# Mutating a minibinder against a copper binding protein

The target was a copper binding protein of the plastocyanin/azurin family from Pseudomonadota, or possibly one domain of it.

Target sequence: MRTSRYWILLSLLIAGSSLADTVTVEIKGYQFIPEEVTVKPGDTVQWVNREKRQYHSVWFEELGEPESDYFFPGESTSRQFTQVGSFPYRCGPHPEMTGVVNVEE

Starting binder sequence: QKSIRERLEELYKKALRNPDSPKYRKYISLYLDFIEKYPNFKSLDDLLSIPEGREFLRQTGKIFRNDREIQREFPEIFQ

This is the structural model for those sequences.
């Protein structure tokens, strides 16, 4: 009698182990903190407004993307990054507020 | 120092002097609708404490988003 002990090697296809992370950038004192962040393809960056009263936005102006909506303290906006590269951005109302997301393997 | 309520009213008066401008007409409508519903606010903190006050400020910012001169003239509103 044949007994196929085919242990299905649960080869963990670790395709799911490429779990996307969320990396937080805080906004306080009219600054993106950190000003420069490095993430991997698939990661999400979340900007969290930590001001007392001021709203801000995130605008990848050089990429031709639309400005995010304005978000007040305690609110946030997010963007997923799927492409390797450098992604400079600014606040819409405050052009001196700048940051960069670097996406690296 | 002028309060945000005073500055919002001054912007409304400026908007009334420019009735052919689409952005000023939008602000007139927005301002009048808000004042009717919330006539007693005084401070920025009053506005920020309610969702309607935050939305009013958000929409005001969007109306004038490309008008740097107005934004500089009314820093209490646009920060």
């Amino acid at each position: 009698m044949r007994t196929s002990r085919y242990w299905i090697l649960l080869s963990l296809l670790i395709a799911g182990s490429s779990l996307a992370d969320t990396v937080t950038v805080e906004i306080k004192g009219y600054q993106f903190i950190p000003e420069e962040v490095t993430v991997k393809p698939g990661d999400t960056v979340q900007w969290v407004n930590r001001e007392k009263r001021q709203y801000h936005s995130v605008w990848f102006e050089e990429l031709g993307e639309p400005e995010s909506d304005y978000f007040f303290p305690g609110e946030s906006t997010s963007r997923q990054f799927t492409q390797v590269g450098s992604f400079p951005y600014r606040c819409g109302p405050h052009p001196e507020m700048t940051g960069v997301v670097n996406v690296e393997e | 120092q002028k309060s945000i309520r005073e500055r919002l009213e001054e912007l409304y008066k400026k908007a009334l002097r420019n009735p052919d401008s689409p952005k000023y007409r939008k602000y007139i409508s927005l301002y009048l609708d808000f004042i009717e519903k919330y006539p007693n606010f005084k401070s920025l903190d009053d506005l920020l404490s309610i969702p309607e006050g935050r939305e009013f400020l958000r929409q005001t910012g969007k109306i004038f988003r490309n008008d740097r001169e107005i934004q500089r003239e009314f820093p209490e509103i646009f920060q």

Every structure and effect described here was predicted by computation rather than measured.

## R58->M/K62->H/Q79->S

R58->M/K62->H/Q79->S yielded a binder predicted to grip less firmly than the starting design, which remained the baseline. In binder helix 4, R58 had formed a salt bridge with target E75, and K62 another with target D69, while terminal Q79 only grazed the target. Removing both positive charges probably cost these pairings, although the mutant could not be placed reliably on the target.

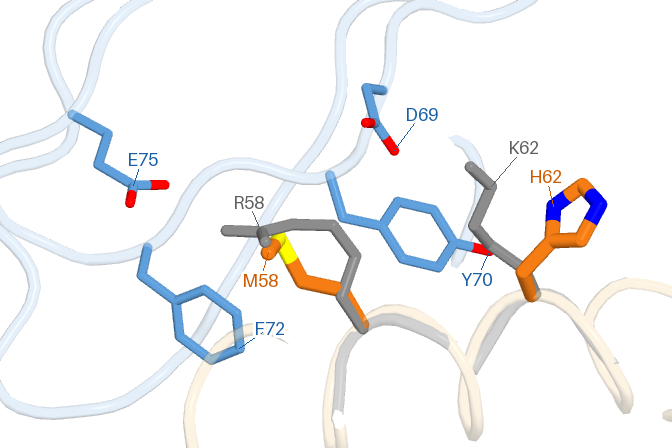
R58->M/K62->H laid onto the baseline pose near target D69, Y70, F72 and E75, with old side chains gray, new ones orange and target residues blue. Here and below, any dashes link polar atoms that lie close in one sampled model; the text counts only contacts that most of the models share.

## R58->Y/R65->N

Against the baseline, R58->Y/R65->N was predicted to bind more weakly. Binder R65, in a loop, had paired with target E67. No dependable complex emerged, but neither tyrosine nor asparagine could supply the charge that had complemented target E75 and E67.

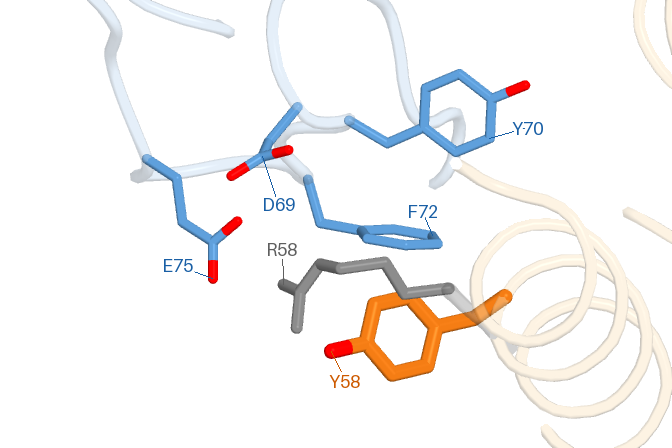
R58->Y beside target D69, Y70, F72 and E75.

## L48->E/R65->E

L48->E/R65->E was expected to make the binder looser, and left its placement uncertain. L48, in binder helix 3, had rested against target R53 and F72. One glutamate plausibly spoiled this nonpolar packing, while the other may have repelled target E67.

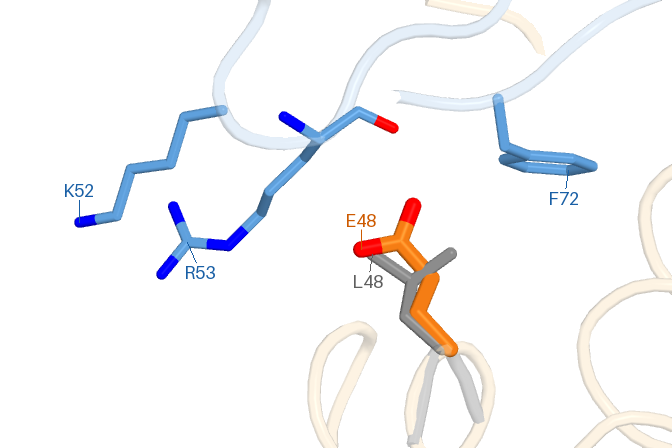
L48->E laid onto the baseline pose near target K52, R53 and F72.

## L48->M/K62->L

For L48->M/K62->L, the predicted verdict was a loss. Methionine kept binder position 48 hydrophobic but changed its shape, and leucine at 62 could not form a salt bridge with target D69. Without a trustworthy pose or single mutants, either could have been responsible.

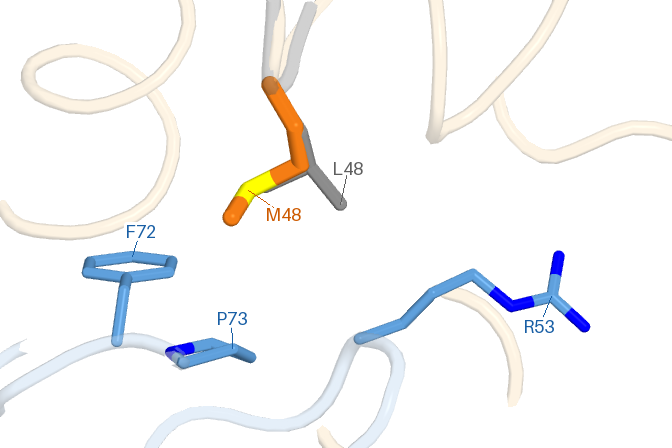
L48->M beside target R53, F72 and P73.

## L48->E/R58->M

L48->E/R58->M gave a binder with a weaker computed grip and no clear docking position. Both original side chains had lain against target F72, and binder R58 had also hydrogen-bonded to the backbone of target Y70. Methionine lacked the donor groups for that bond, and glutamate was probably a poor partner for the aromatic ring.

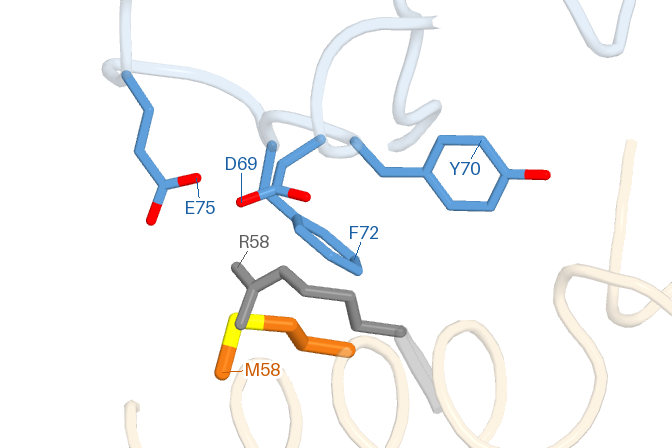
R58->M beside target D69, Y70, F72 and E75.

## L44->F/L48->P/K62->R

The L44->F/L48->P/K62->R mutant was modelled as binding more weakly than the baseline. Both binder leucines had touched target R53, and the new contacts were unresolved. Arginine preserved the charge at 62, so a likelier culprit was proline, which cannot donate a backbone hydrogen bond and may have distorted helix 3. The bulkier phenylalanine could also have contributed.

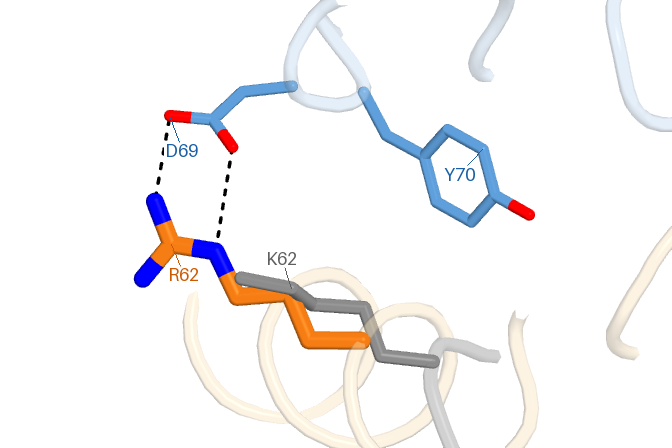
K62->R beside target D69 and Y70.

## E36->K/P51->E/R65->K

E36->K/P51->E/R65->K left predicted binding about as tight as before, and the mutations were not carried forward. Binder positions 36, in helix 2, and 51, in helix 4, made no lasting contact with the target before or after. Lysine at 65 retained the salt bridge to target E67, suggesting that either positive side chain could serve.

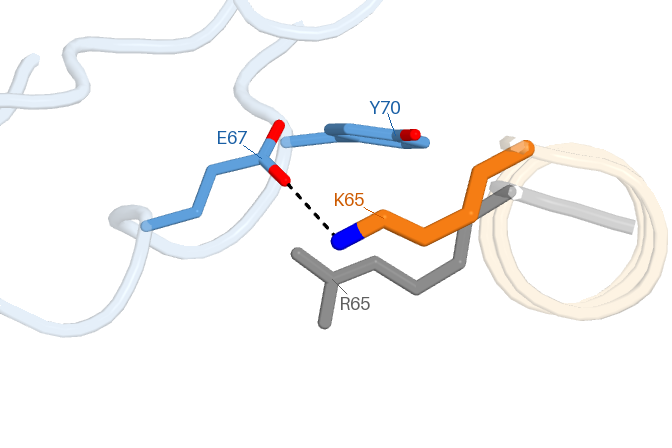
R65->K beside target E67 and Y70.

## L57->V/K62->Y

The computed verdict on L57->V/K62->Y was a loss. L57, in binder helix 4, had leaned on target F72. Valine is shorter and less suited to helices, and tyrosine at 62 removed the charge facing target D69. Both remained possible causes, since the bound arrangement was uncertain.

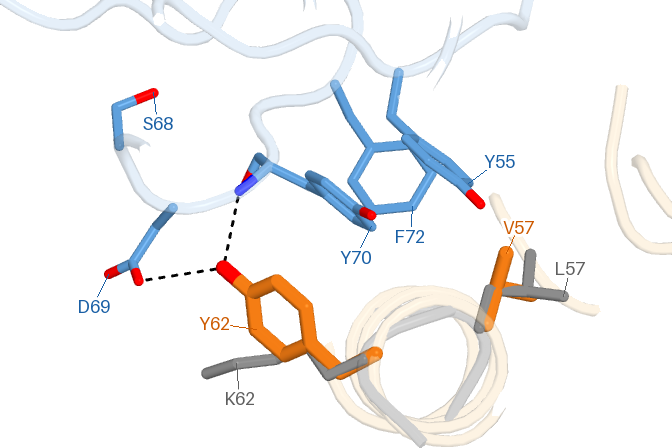
L57->V/K62->Y beside target Y55, D69, Y70 and F72.

## D45->L/L57->S/R65->V

D45->L/L57->S/R65->V produced a binder expected to hold the target less firmly, with no reliable pose. D45, in binder helix 3, had formed a salt bridge with target R53. The mutant gave up the charged partners of target R53 and E67, and small, polar serine presumably offered target F72 little packing.

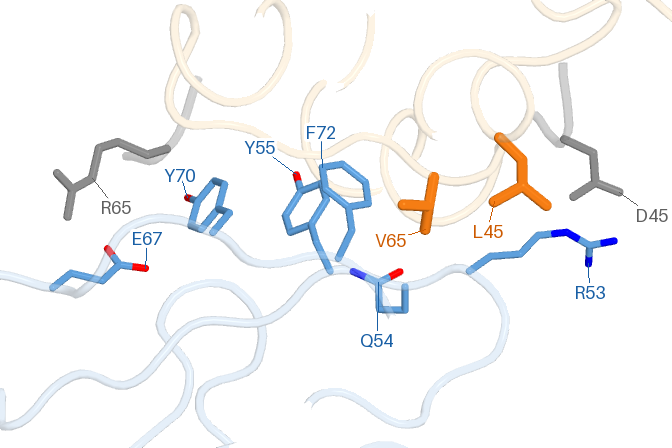
D45->L/R65->V laid onto the baseline pose near target R53, E67, Y70 and F72.

## D20->N/G61->P/R65->K

Compared with the baseline, D20->N/G61->P/R65->K was predicted to bind more weakly. Binder loop residue D20 had made no stable target contact, and G61 had only brushed target Y55 and Y70. The mutant could not be positioned with confidence, but since lysine at 65 had been tolerated earlier, suspicion fell on proline disrupting helix 4.

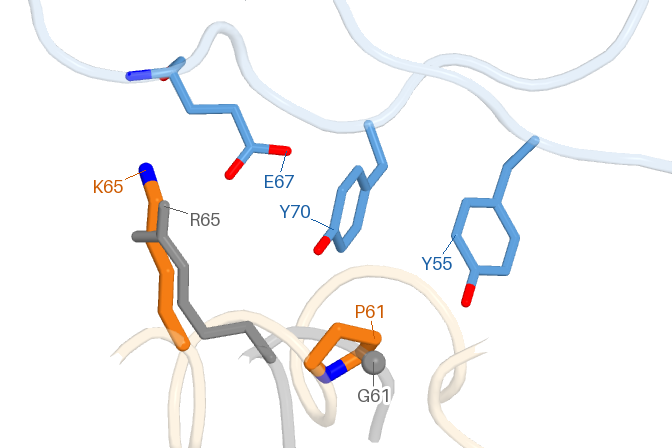
G61->P/R65->K beside target Y55, E67 and Y70.

## L44->Y/R58->Y

L44->Y/R58->Y made the binder looser in the prediction, with its contacts undetermined. A larger ring replaced the leucine next to target R53. As in the earlier mutants at binder position 58, losing arginine's combined hold on target Y70, F72 and E75 was a plausible cause.

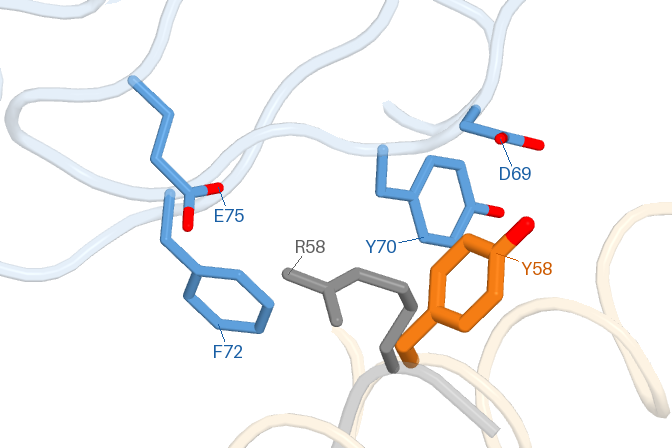
R58->Y beside target D69, Y70, F72 and E75.

## D45->W/R58->D/Q79->G

D45->W/R58->D/Q79->G came out as a predicted loss, without a convincing complex. Tryptophan removed the charge paired with target R53, and aspartate put a negative charge where target E75 had met a positive one. These changes probably mattered more than trimming the lightly engaged binder Q79.

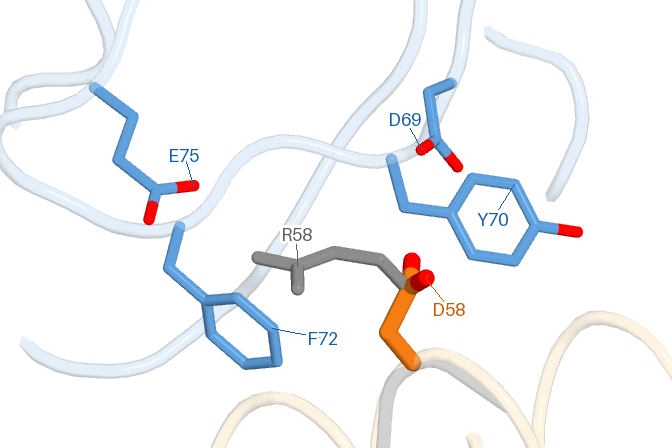
R58->D laid onto the baseline pose near target D69, Y70, F72 and E75.

## L47->R/E73->R

L47->R/E73->R yielded a binder modelled to grip less firmly. Neither L47, in binder helix 3, nor E73, in helix 5, had consistently touched the target, and the mutant's placement was unreliable. The contacts did not explain this result.

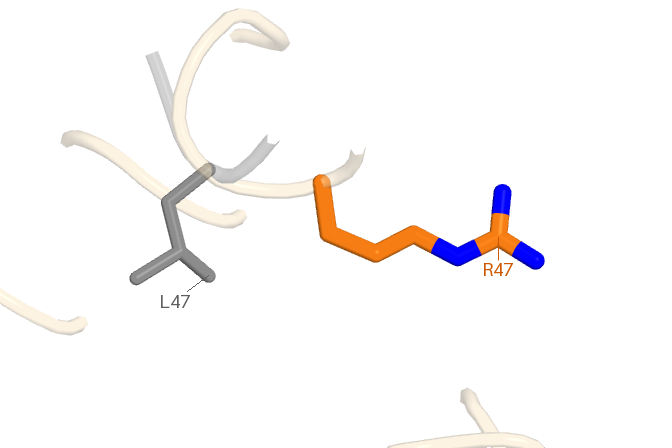
L47->R laid onto the baseline pose, with no target residue close enough to be drawn.

## L48->R/L57->F

Set against the baseline, L48->R/L57->F had weaker predicted binding and no settled pose. Both binder leucines had lain against target F72. Arginine at 48 may have been repelled by neighboring target R53, and phenylalanine at 57 may have fitted poorly in leucine's place.

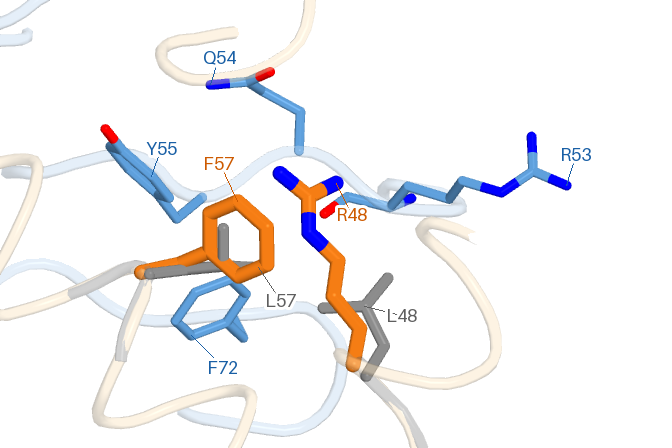
L48->R/L57->F laid onto the baseline pose near target R53, Q54, Y55 and F72.

## R54->L/R65->H/Q79->Y

R54->L/R65->H/Q79->Y was expected to loosen binding. R54, in binder helix 4, had rested on target F72, a contact that the shorter leucine might not reproduce. Histidine, being mostly neutral, was probably a poorer partner for target E67. With the pose in doubt, the role of the terminal tyrosine was unclear.

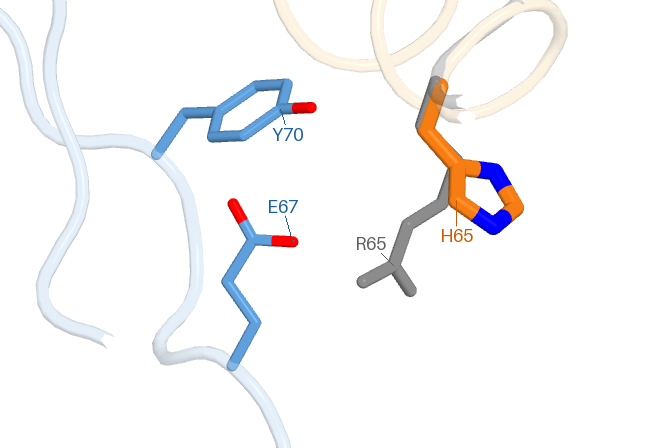
R65->H laid onto the baseline pose near target E67 and Y70.

## G61->L/K62->R

For G61->L/K62->R, the predicted verdict was a large gain, and this mutant replaced the starting design as the baseline. Where glycine had scarcely reached target Y55 and Y70, leucine packed against both. Arginine at binder position 62 kept the salt bridge to target D69 but lacked lysine's contact with target Y70. Elsewhere, binder R65 traded its salt bridge with target E67 for packing against target Y70, and binder F78 gained a backbone hydrogen bond to target Y55.

Leucine plausibly helped by covering aromatic surface and by favoring a helix more than glycine does, though neither mutation was tested alone.

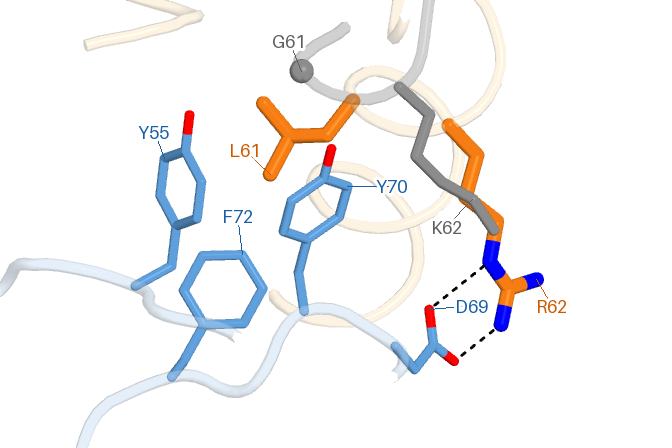
G61->L/K62->R beside target Y55, D69, Y70 and F72.

## E6->R/K14->I/P75->Q

E6->R/K14->I/P75->Q yielded a binder predicted to grip far more firmly than the new baseline, and all three mutations were kept. Positions 6 and 14, in binder helix 1, made no persistent target contact before or after. P75, in helix 5, had made none either, but glutamine there hydrogen-bonded to target Q54, Y55 and H94 and packed against the histidine.

Other contacts shifted too. Binder L61 reached target F72, and binder Q71 hydrogen-bonded to target Y55. Binder F78 settled against target Q54, while the backbone hydrogen bonds from binder F78 and Q79 to target Y55 and Q54, respectively, were lost.

Glutamine's amide both donates and accepts hydrogen bonds, which probably suited this polar patch. A contribution from the helix 1 mutations could not be excluded.

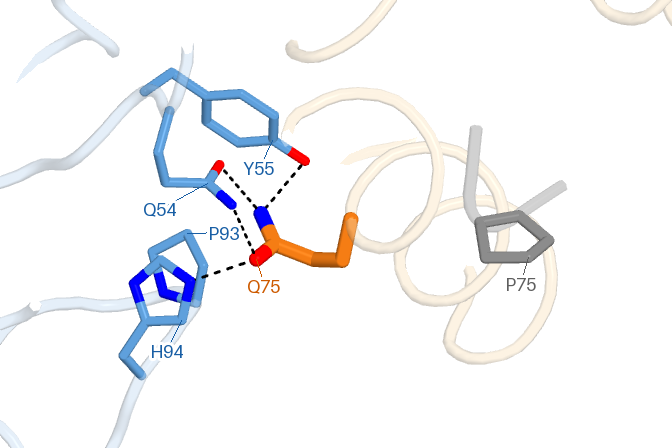
P75->Q near target Q54, Y55, P93 and H94, with the old binder laid onto the new pose.

## What the predictions favored

The best design overall carried E6->R/K14->I/G61->L/K62->R/P75->Q. It had a confidently modelled interface and was predicted to bind far more tightly than the starting design.

Final binder sequence: QKSIRRRLEELYKIALRNPDSPKYRKYISLYLDFIEKYPNFKSLDDLLSIPEGREFLRQTLRIFRNDREIQREFQEIFQ

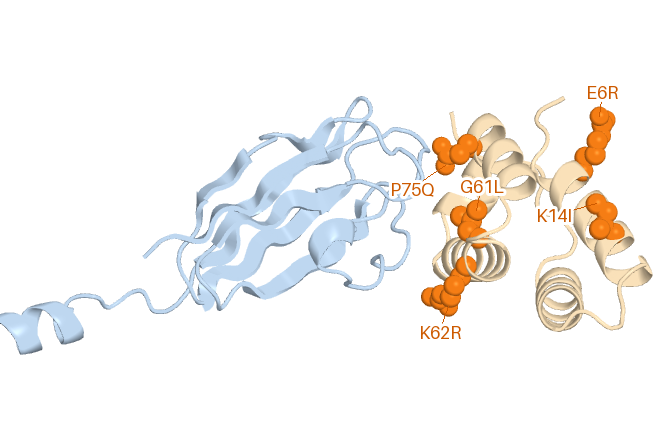
The whole final complex, with the target pale blue, the binder pale orange and side chains that differ from the start shown as orange spheres.

The predictions favored hydrophobic cover for the target's aromatic loop residues Y55, Y70 and F72, supplied by binder L48, L57, L61 and F78. Around this patch they favored complementary charges: binder D45 opposite target R53, with binder L44 packed alongside, and binder R54, R58, R62 and R65 facing target E75, D69 and E67. Lysine also served at 65 in the starting background. Hydrogen-bonding side chains, here binder Q71 and Q75, suited the patch formed by target Q54, Y55 and H94.

The predictions disfavored mutants that removed or reversed the interface charges, replaced binder leucines 44, 47, 48 or 57, or put proline at helical positions 48 or 61. Because mutations came in groups, these preferences were inferred rather than isolated. Both large predicted gains preserved the binder's interface charges and leucines while adding a contacting side chain where there had been little or no contact.